Side-chain replacements in a nanobody directed at a plant small ubiquitin-related modifier

A cysteine, set in a loop directly after two aspartates, was the most distinctive residue of the site examined here. It lay among a few hydrophobic side chains on a largely acidic face of the target, the small ubiquitin-related modifier (SUMO) of Streptophyta. The binder was a nanobody of 125 residues.

Target sequence: MSGAAIGEEEKKSANDQSDHINLKVKSQDGNEVFFRIKRSTQLKKLMKAYCDRLSVNFNAIAFLFDDCRLKAEQTPDELEMEDGDEIDAMLHQTGGTTL

Starting nanobody sequence: EVQLVESGGGLVEAGGSLRLSCVASGLTSKRYILAWFRQVPGQEREFVSHISWLVGKTYYADSVKGRFTISRDNAKNAMYLQMNELKPDDTAVYYCAAVPIALFPSTAPEGFSFWGQGTQVTVSS

In silico complex, binder last:
């Protein structure tokens, strides 16, 4: 019988409602990864988690918000991100163009 | 594209008040930092105050804290600077400036992307 609810009681202080947002990271190929993080957490955590998931170097991905390149030390609070906001992940092409 | 137009400057006696307005158009998103700077001829532009367009989070230079109040009205596309207890040292051209919040580095004028033409504030003794 698989209908039993898995009562995962999250630590309320760690998952408090107003302190967290859901962010979508969308790759160039349309792949989407969702993160739930605290508004006060540096985006470095999200960036590292994303790069680890793809097995790529941290420096291989540029993250964009509102078409502006994000810095690792920025937080959702500083950027005034809202729940459901989208971050674009762009693979760096270090040798793509010399022009 | 982004255009900023200041108004409300003028001549006022020390101890008086003025309210500056900055009408912003062409903001491509709701996530900008808007700021007031001021400049005395022959000196660098000095940060006065900034406000985030979406949330309204404010920050003030120490020299104006308690005397100046920044605010914004998203419906009117306007930012305001209420200046109270004005001093002769507040005499300057006041500029409105803007930058996307993701590009906001500091209170340095070099970090701002768009500028208005300025409005003169003169405080007499």
């Amino acid at each position: 019988m698989s209908g039993a609810a898995i009562g995962e009681e999250e630590k309320k202080s760690a998952n408090d409602q107003s302190d967290h947002i859901n962010l979508k990271v969308k790759s160039q190929d349309g792949n989407e990864v969702f993160f739930r993080i605290k508004r006060s957490t540096q985006l470095k955590k999200l960036m590292k988690a994303y790069c680890d998931r793809l097995s790529v170097n941290f420096n291989a991905i540029a993250f964009l918000f509102d078409d502006c390149r994000l810095k690792a030390e920025q937080t959702p609070d500083e950027l005034e991100m809202e729940d459901g906001d989208e971050i674009d992940a762009m693979l760096h092409q270090t040798g793509g163009t010399t022009l | 594209e982004v255009q900023l137009v200041e108004s409300g400057g003028g001549l006022v006696e020390a101890g008086g008040s003025l309210r500056l307005s900055c009408v912003a158009s062409g903001l491509t998103s709701k996530r900008y930092i808007l700021a007031w700077f001021r400049q005395v001829p022959g000196q660098e532009r000095e940060f006065v105050s900034h406000i985030s367009w979406l949330v309204g989070k404010t920050y003030y230079a120490d020299s104006v804290k308690g005397r100046f109040t920044i605010s914004r009205d998203n419906a009117k596309n306007a930012m305001y600077l209420q200046m109270n207890e004005l001093k002769p040292d507040d005499t300057a051209v006041y500029y409105c400036a803007a930058v996307p919040i993701a590009l906001f580095p500091s209170t340095a004028p070099e970090g701002f992307s768009f500028w208005g033409q300025g409005t003169q504030v003169t405080v007499s003794s």

All structures and binding changes described here were predicted by computation, and none was observed experimentally. Residues are numbered sequentially along each chain, without an antibody numbering scheme.

The starting nanobody used all three complementarity-determining regions (CDRs). In CDR1, S29 hydrogen-bonded to target D66 and K30 formed a salt bridge with target E82, while R31 met target F65, E80 and D85. In CDR2, S52 hydrogen-bonded to target E80 and V55 rested against it. In CDR3, I101 lay against target L79 and E80, A102 and L103 touched target C68, and A102 also made a backbone hydrogen bond with target Q74. Each trial made one or more replacements in the best nanobody so far, termed the template, and was judged against it.

1. The R31I variant's predicted affinity for the target decreased sharply. In the template, R31 lay against target F65, hydrogen-bonded to the backbone of target E80 and formed a salt bridge with target D85. With isoleucine, the nanobody could not be placed reliably on the target. Isoleucine is hydrophobic but lacks the reach, charge and hydrogen-bond donors of arginine, which probably explained the loss. The template was kept.

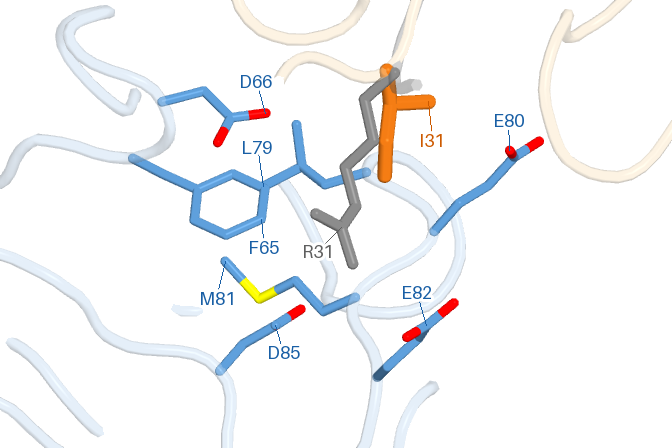
R31I laid onto the template's pose, with the old side chain in gray, the new one in orange and target residues, including F65, E80 and D85, in blue. Here and below, any dashes link polar atoms that lie close in one sampled model; the discussion ignores those that don't recur across predictions.

2. For R31N, modelled binding went down steeply. Asparagine can form hydrogen bonds, yet no dependable arrangement of the complex emerged, and the replacement was discarded. Since neither a hydrophobic nor a small polar residue had substituted for R31, the position appeared to need a long cationic side chain able to reach both the ring of target F65 and the carboxylate of target D85.

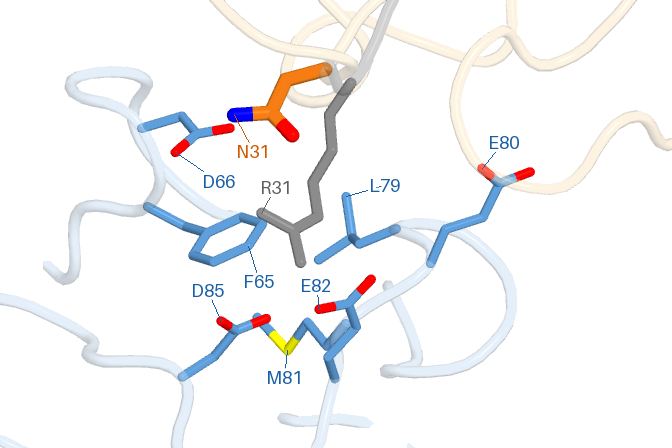
R31N laid onto the template's pose, near target F65, E80 and D85.

3. With S29G and L103K, the nanobody was predicted to bind the target less avidly. Glycine in CDR1 gave up the hydrogen bond from S29 to target D66, whereas lysine in CDR3 still leaned on target C68, as leucine had. The cost could have come from the missing bond, a looser CDR1 or a charge placed beside the cysteine. The two replacements were not separated, and neither was retained.

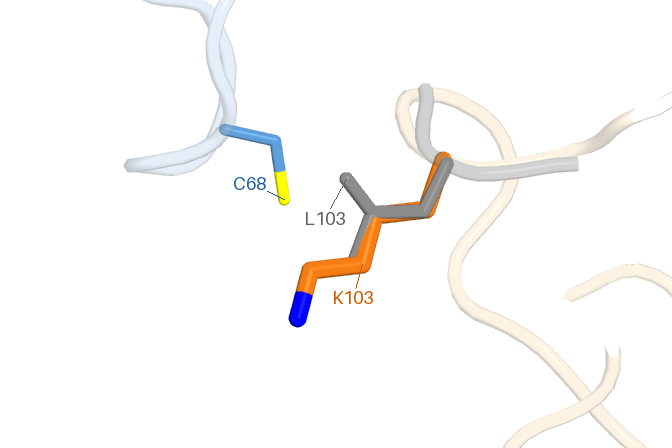
L103K beside target C68.

4. The computed affinity of the variant carrying V55R and A102V increased. In CDR3, valine kept the backbone hydrogen bond with target Q74 and extended the packing from target C68 to F65 and L70, apparently filling a hydrophobic recess. In CDR2, arginine still rested on target E80, adding a backbone hydrogen bond with it and a hydrogen bond to the backbone of target M81. Its charge plausibly suited the acidic surroundings, despite the nearby target R39. Binder L54 also gained contact with target E82. This trial alone could not apportion the credit, and both replacements entered the template.

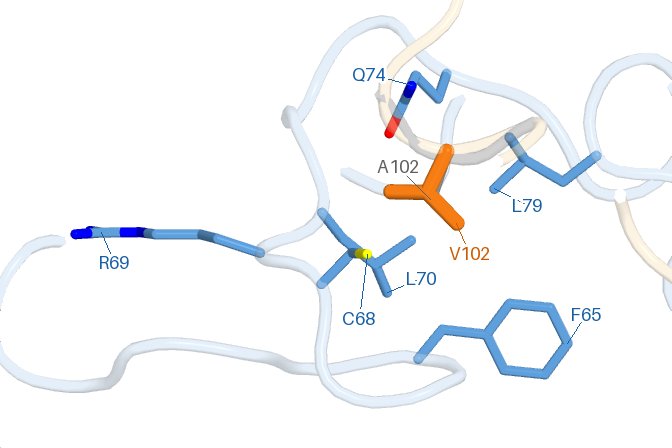
A102V among target F65, C68, L70, Q74 and L79.

5. For S106G, predicted binding went up. Neither serine nor glycine at this CDR3 position made a persistent contact with the target, so the contacts did not explain the gain. Glycine permits backbone angles that other residues disfavor and may have let the loop settle more comfortably. S106G was carried forward in the template.

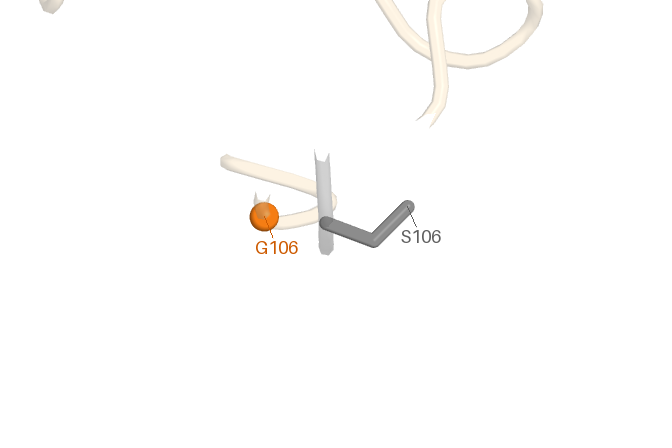
S106G, with no target residue near enough to be drawn.

6. With L54K, the nanobody was expected to bind about as avidly as before. Leucine in CDR2 only grazed target E80 and E82 in this template, whereas lysine settled against E82. In CDR1, K30 gained packing with target D66 and a salt bridge with target D67, and R31 gained a backbone hydrogen bond with D66, while S29 lost its bond to that aspartate. The rearrangement brought no evident net benefit, and the template was unchanged.

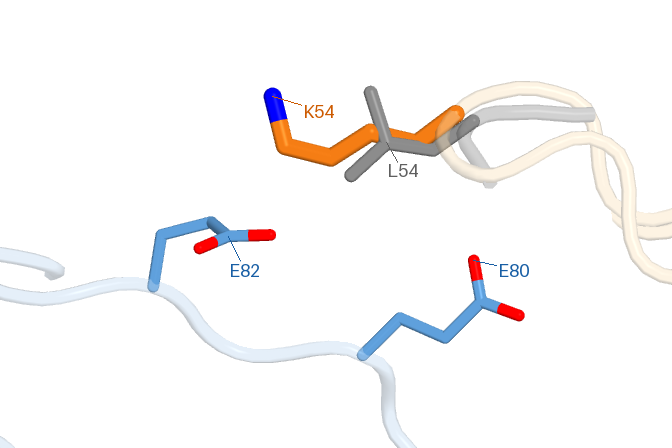
L54K beside target E80 and E82.

7. The predicted affinity of the variant carrying S29D and K57I was essentially maintained. Aspartate lost the hydrogen bond that S29 had made to target D66, as might be expected between two acidic groups. Binder K30 meanwhile came to lie against target D66 and paired with target D67, and binder R31 made a backbone hydrogen bond with D66, which may have compensated. In CDR2, isoleucine merely brushed target E80, like the lysine before it. Neither replacement was adopted.

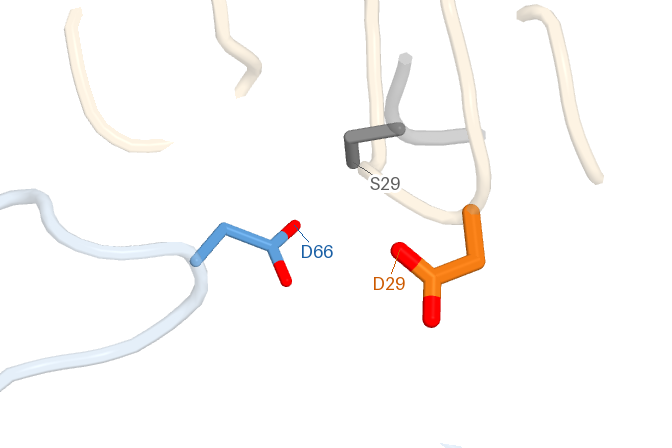
S29D beside target D66.

8. For R31L with S52Q, computed binding fell greatly. The template's R31 had engaged target F65, E80 and D85, and its S52 had hydrogen-bonded to E80, but the variant had no credible docked position. The earlier results at position 31 suggested that removing the arginine was enough to account for this, leaving the effect of the longer glutamine unknown. The pair was rejected.

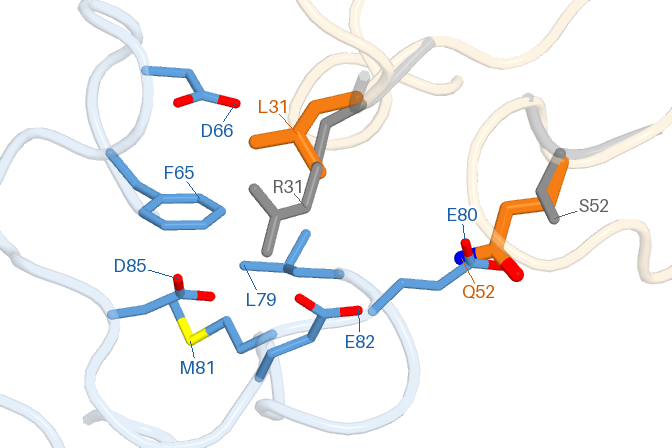
R31L and S52Q laid onto the template's pose, near target F65, E80 and D85.

9. With K57I alone, the nanobody was predicted to bind much as before. Both side chains made only glancing contact with target E80. This CDR2 position seemed too peripheral for its positive charge to matter, even opposite an acidic surface, and the template retained lysine.

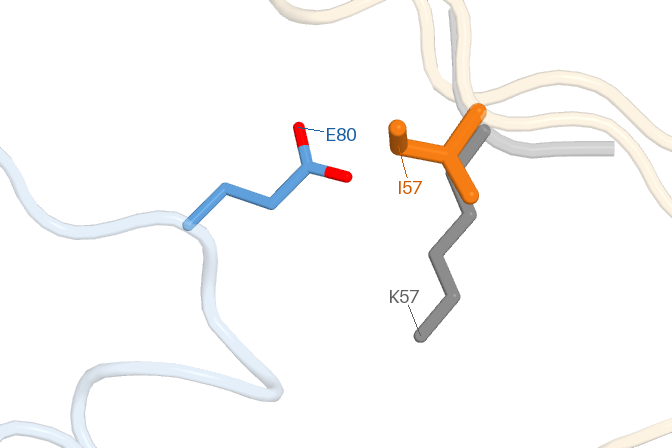
K57I beside target E80.

10. The V102I variant's modelled affinity decreased sharply. Isoleucine preserved the backbone hydrogen bond with target Q74 and the packing against target C68 and L70, but it exchanged contact with target F65 for L79. So large a penalty for one added methylene group suggested a tight recess, in which the longer branch could not sit as valine did. Valine was retained.

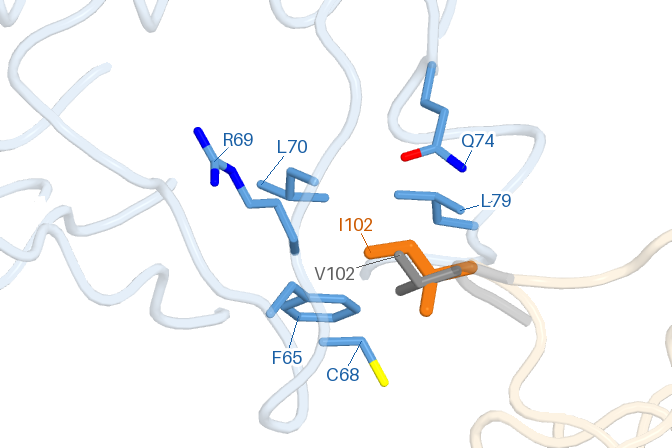
V102I among target F65, C68, L70, Q74 and L79.

11. For I101K with V102Y, predicted binding dropped steeply. In the template, these adjacent CDR3 residues covered the hydrophobic part of the site, I101 on target L79 and E80, and V102 on target F65, C68 and L70. No trustworthy model of the variant complex was obtained. Tyrosine was probably too bulky where even isoleucine had been unfavorable, and lysine may have suited target L79 poorly, but their shares were unresolved. Both were discarded.

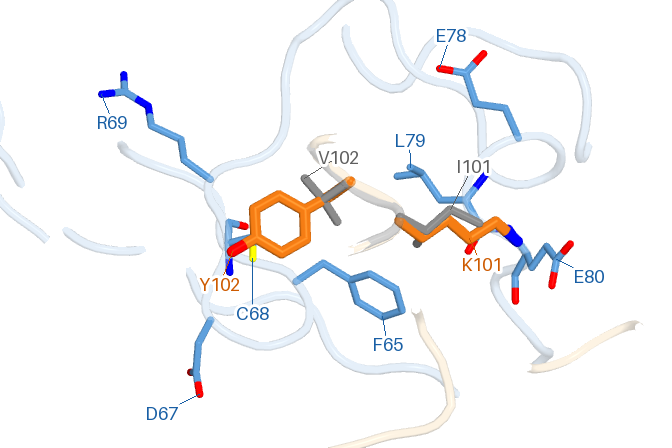
V102Y and I101K laid onto the template's pose, near target F65, C68, L79 and E80.

12. With R55K, the nanobody was expected to bind roughly as well as the template. Lysine kept the packing and backbone hydrogen bond with target E80 and remained near the like charge of target R39. The bond to the backbone of target M81 disappeared, as did that from binder R31 to the backbone of target E80. Those bonds thus seemed dispensable when another long cationic residue occupied position 55. The template kept arginine.

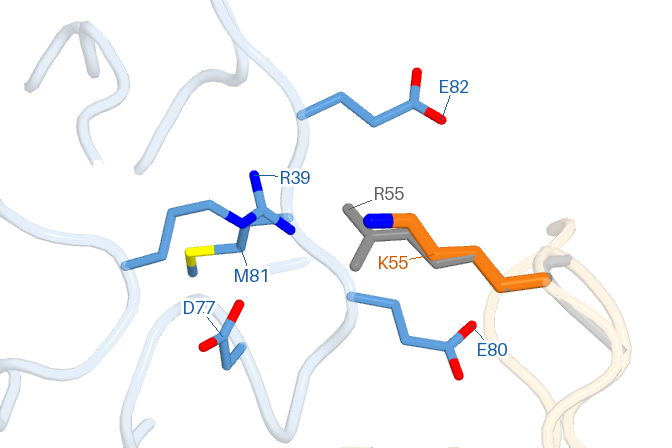
R55K near target R39, E80 and M81.

13. The R55N variant's predicted affinity decreased greatly. Asparagine scarcely reached target E80 and made neither of the hydrogen bonds that arginine had formed there and at target M81. Binder R31 again lost its bond to the E80 backbone. Because lysine had tolerated that loss and the one at M81, the likelier causes were the weakened hold of position 55 on E80 and the missing positive charge. The template stood.

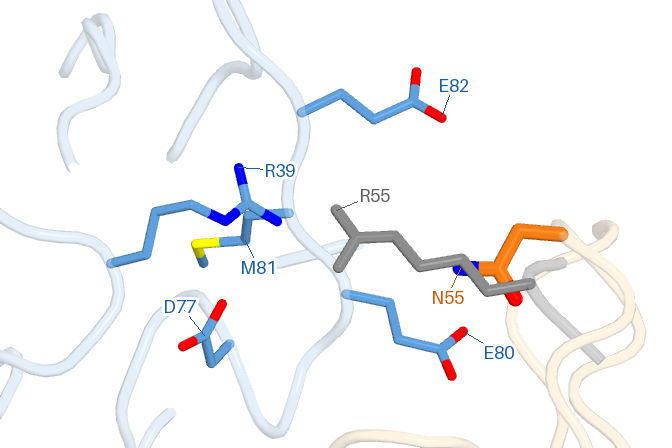
R55N near target R39, E80 and M81.

14. For S29E with P100R, modelled binding went down severely. In the template, S29 hydrogen-bonded to target D66 and P100, in CDR3, rested against target C68, whereas the variant's placement was too uncertain to assign contacts. Since aspartate had been tolerated at position 29, suspicion fell mainly on exchanging a compact, loop-stiffening proline for arginine, although P100R was not tested alone. Neither replacement was kept.

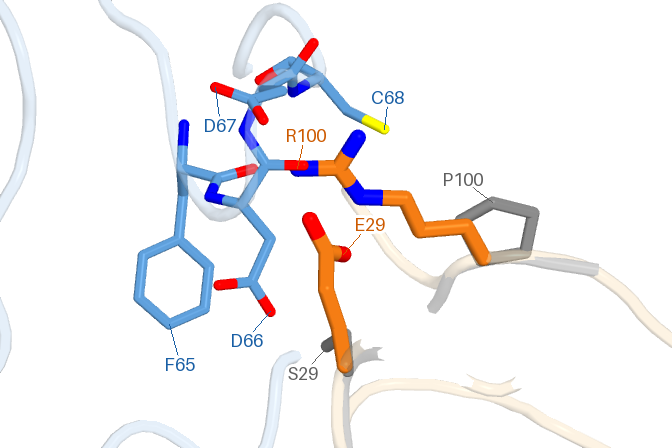
P100R and S29E laid onto the template's pose, near target F65, D66, D67 and C68.

15. With R55T and G111S, the nanobody was predicted to bind far less avidly. R55 had engaged target E80 and M81, while G111 in CDR3 had no lasting contact, and the variant found no well-defined position on the target. Threonine, short and neutral like asparagine, was a plausible cause, although serine might also have altered the shape of CDR3. The template was left as it was.

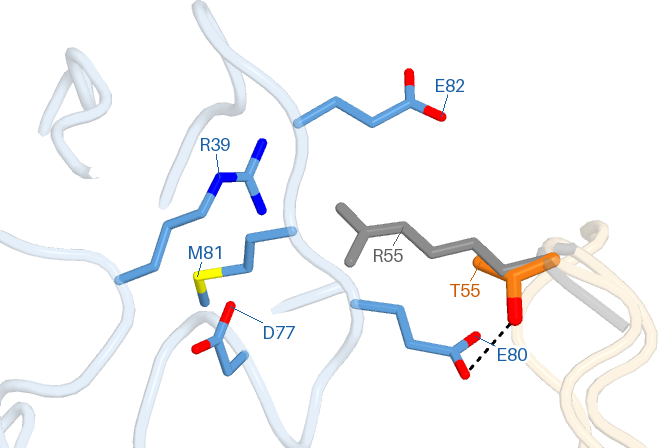
R55T near target R39, E80 and M81.

16. The computed affinity of the variant carrying R55A and I101T decreased sharply. Alanine retained packing and a backbone hydrogen bond with target E80 but lacked the charge and the bond to target M81. Threonine still touched target L79 but no longer E80. Reduced charge complementarity and a smaller, more polar residue at position 101 could both have contributed, and the pair was set aside.

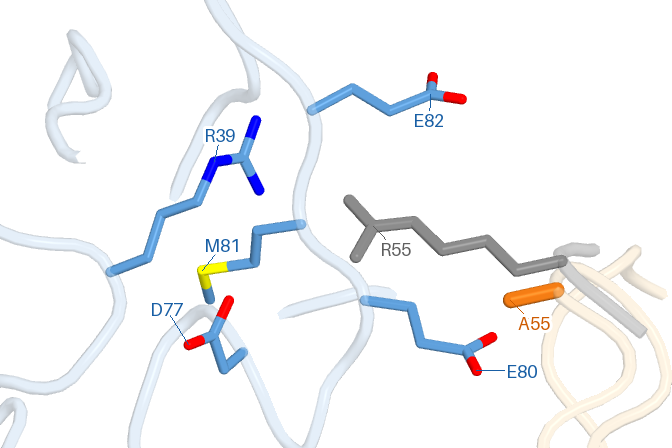
R55A near target R39, E80 and M81.

17. For V102A, a return to the starting residue, predicted binding went down. Alanine kept the backbone hydrogen bond with target Q74 but lost the packing against target F65, C68 and L70. This reversal isolated a contribution from valine, which stayed in the template. The penalty was milder than with isoleucine, suggesting that underfilling the recess cost less than crowding it.

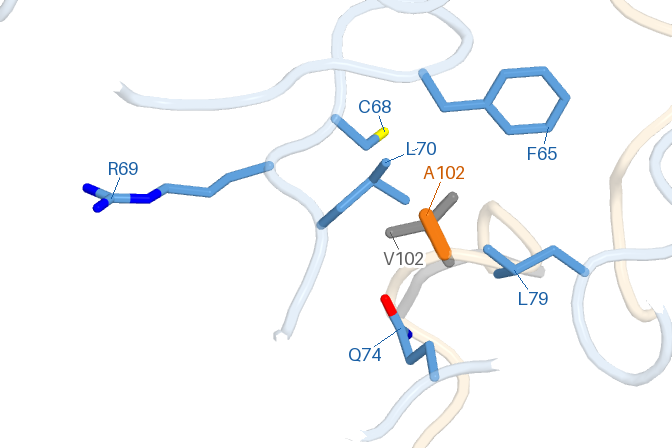
V102A among target F65, C68, L70, Q74 and L79.

The best design overall was the template established in trial 5, carrying V55R, A102V and S106G. It was predicted to bind far better than the starting nanobody, and its interface was modelled with moderate confidence.

Final nanobody sequence: EVQLVESGGGLVEAGGSLRLSCVASGLTSKRYILAWFRQVPGQEREFVSHISWLRGKTYYADSVKGRFTISRDNAKNAMYLQMNELKPDDTAVYYCAAVPIVLFPGTAPEGFSFWGQGTQVTVSS

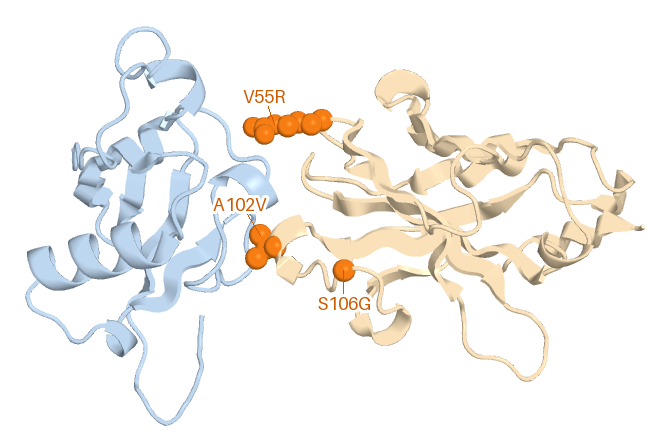
The whole final complex, with the target in pale blue, the nanobody in pale orange and the side chains that differ from the start as orange spheres.

Taken together, the predictions favored a binder that combined a closely fitted hydrophobic CDR3 with long cationic side chains directed at the target's acidic surface. At binder position 102, valine suited target F65, C68 and L70 better than either alanine or isoleucine. The neighboring P100, I101 and L103 completed the nonpolar cover of target C68 and L79 and seemed best preserved, although each was changed only alongside another replacement. Binder position 31 favored arginine, spanning target F65 and D85, and position 55 favored arginine or lysine against target E80, which also received a hydrogen bond from binder S52. Glycine was preferred to serine at position 106 without contacting the target, while positions 29, 54 and 57 tolerated some change without gain. The predictions argued most strongly against removing R31, placing a short neutral residue such as asparagine at position 55, and enlarging position 102 beyond valine.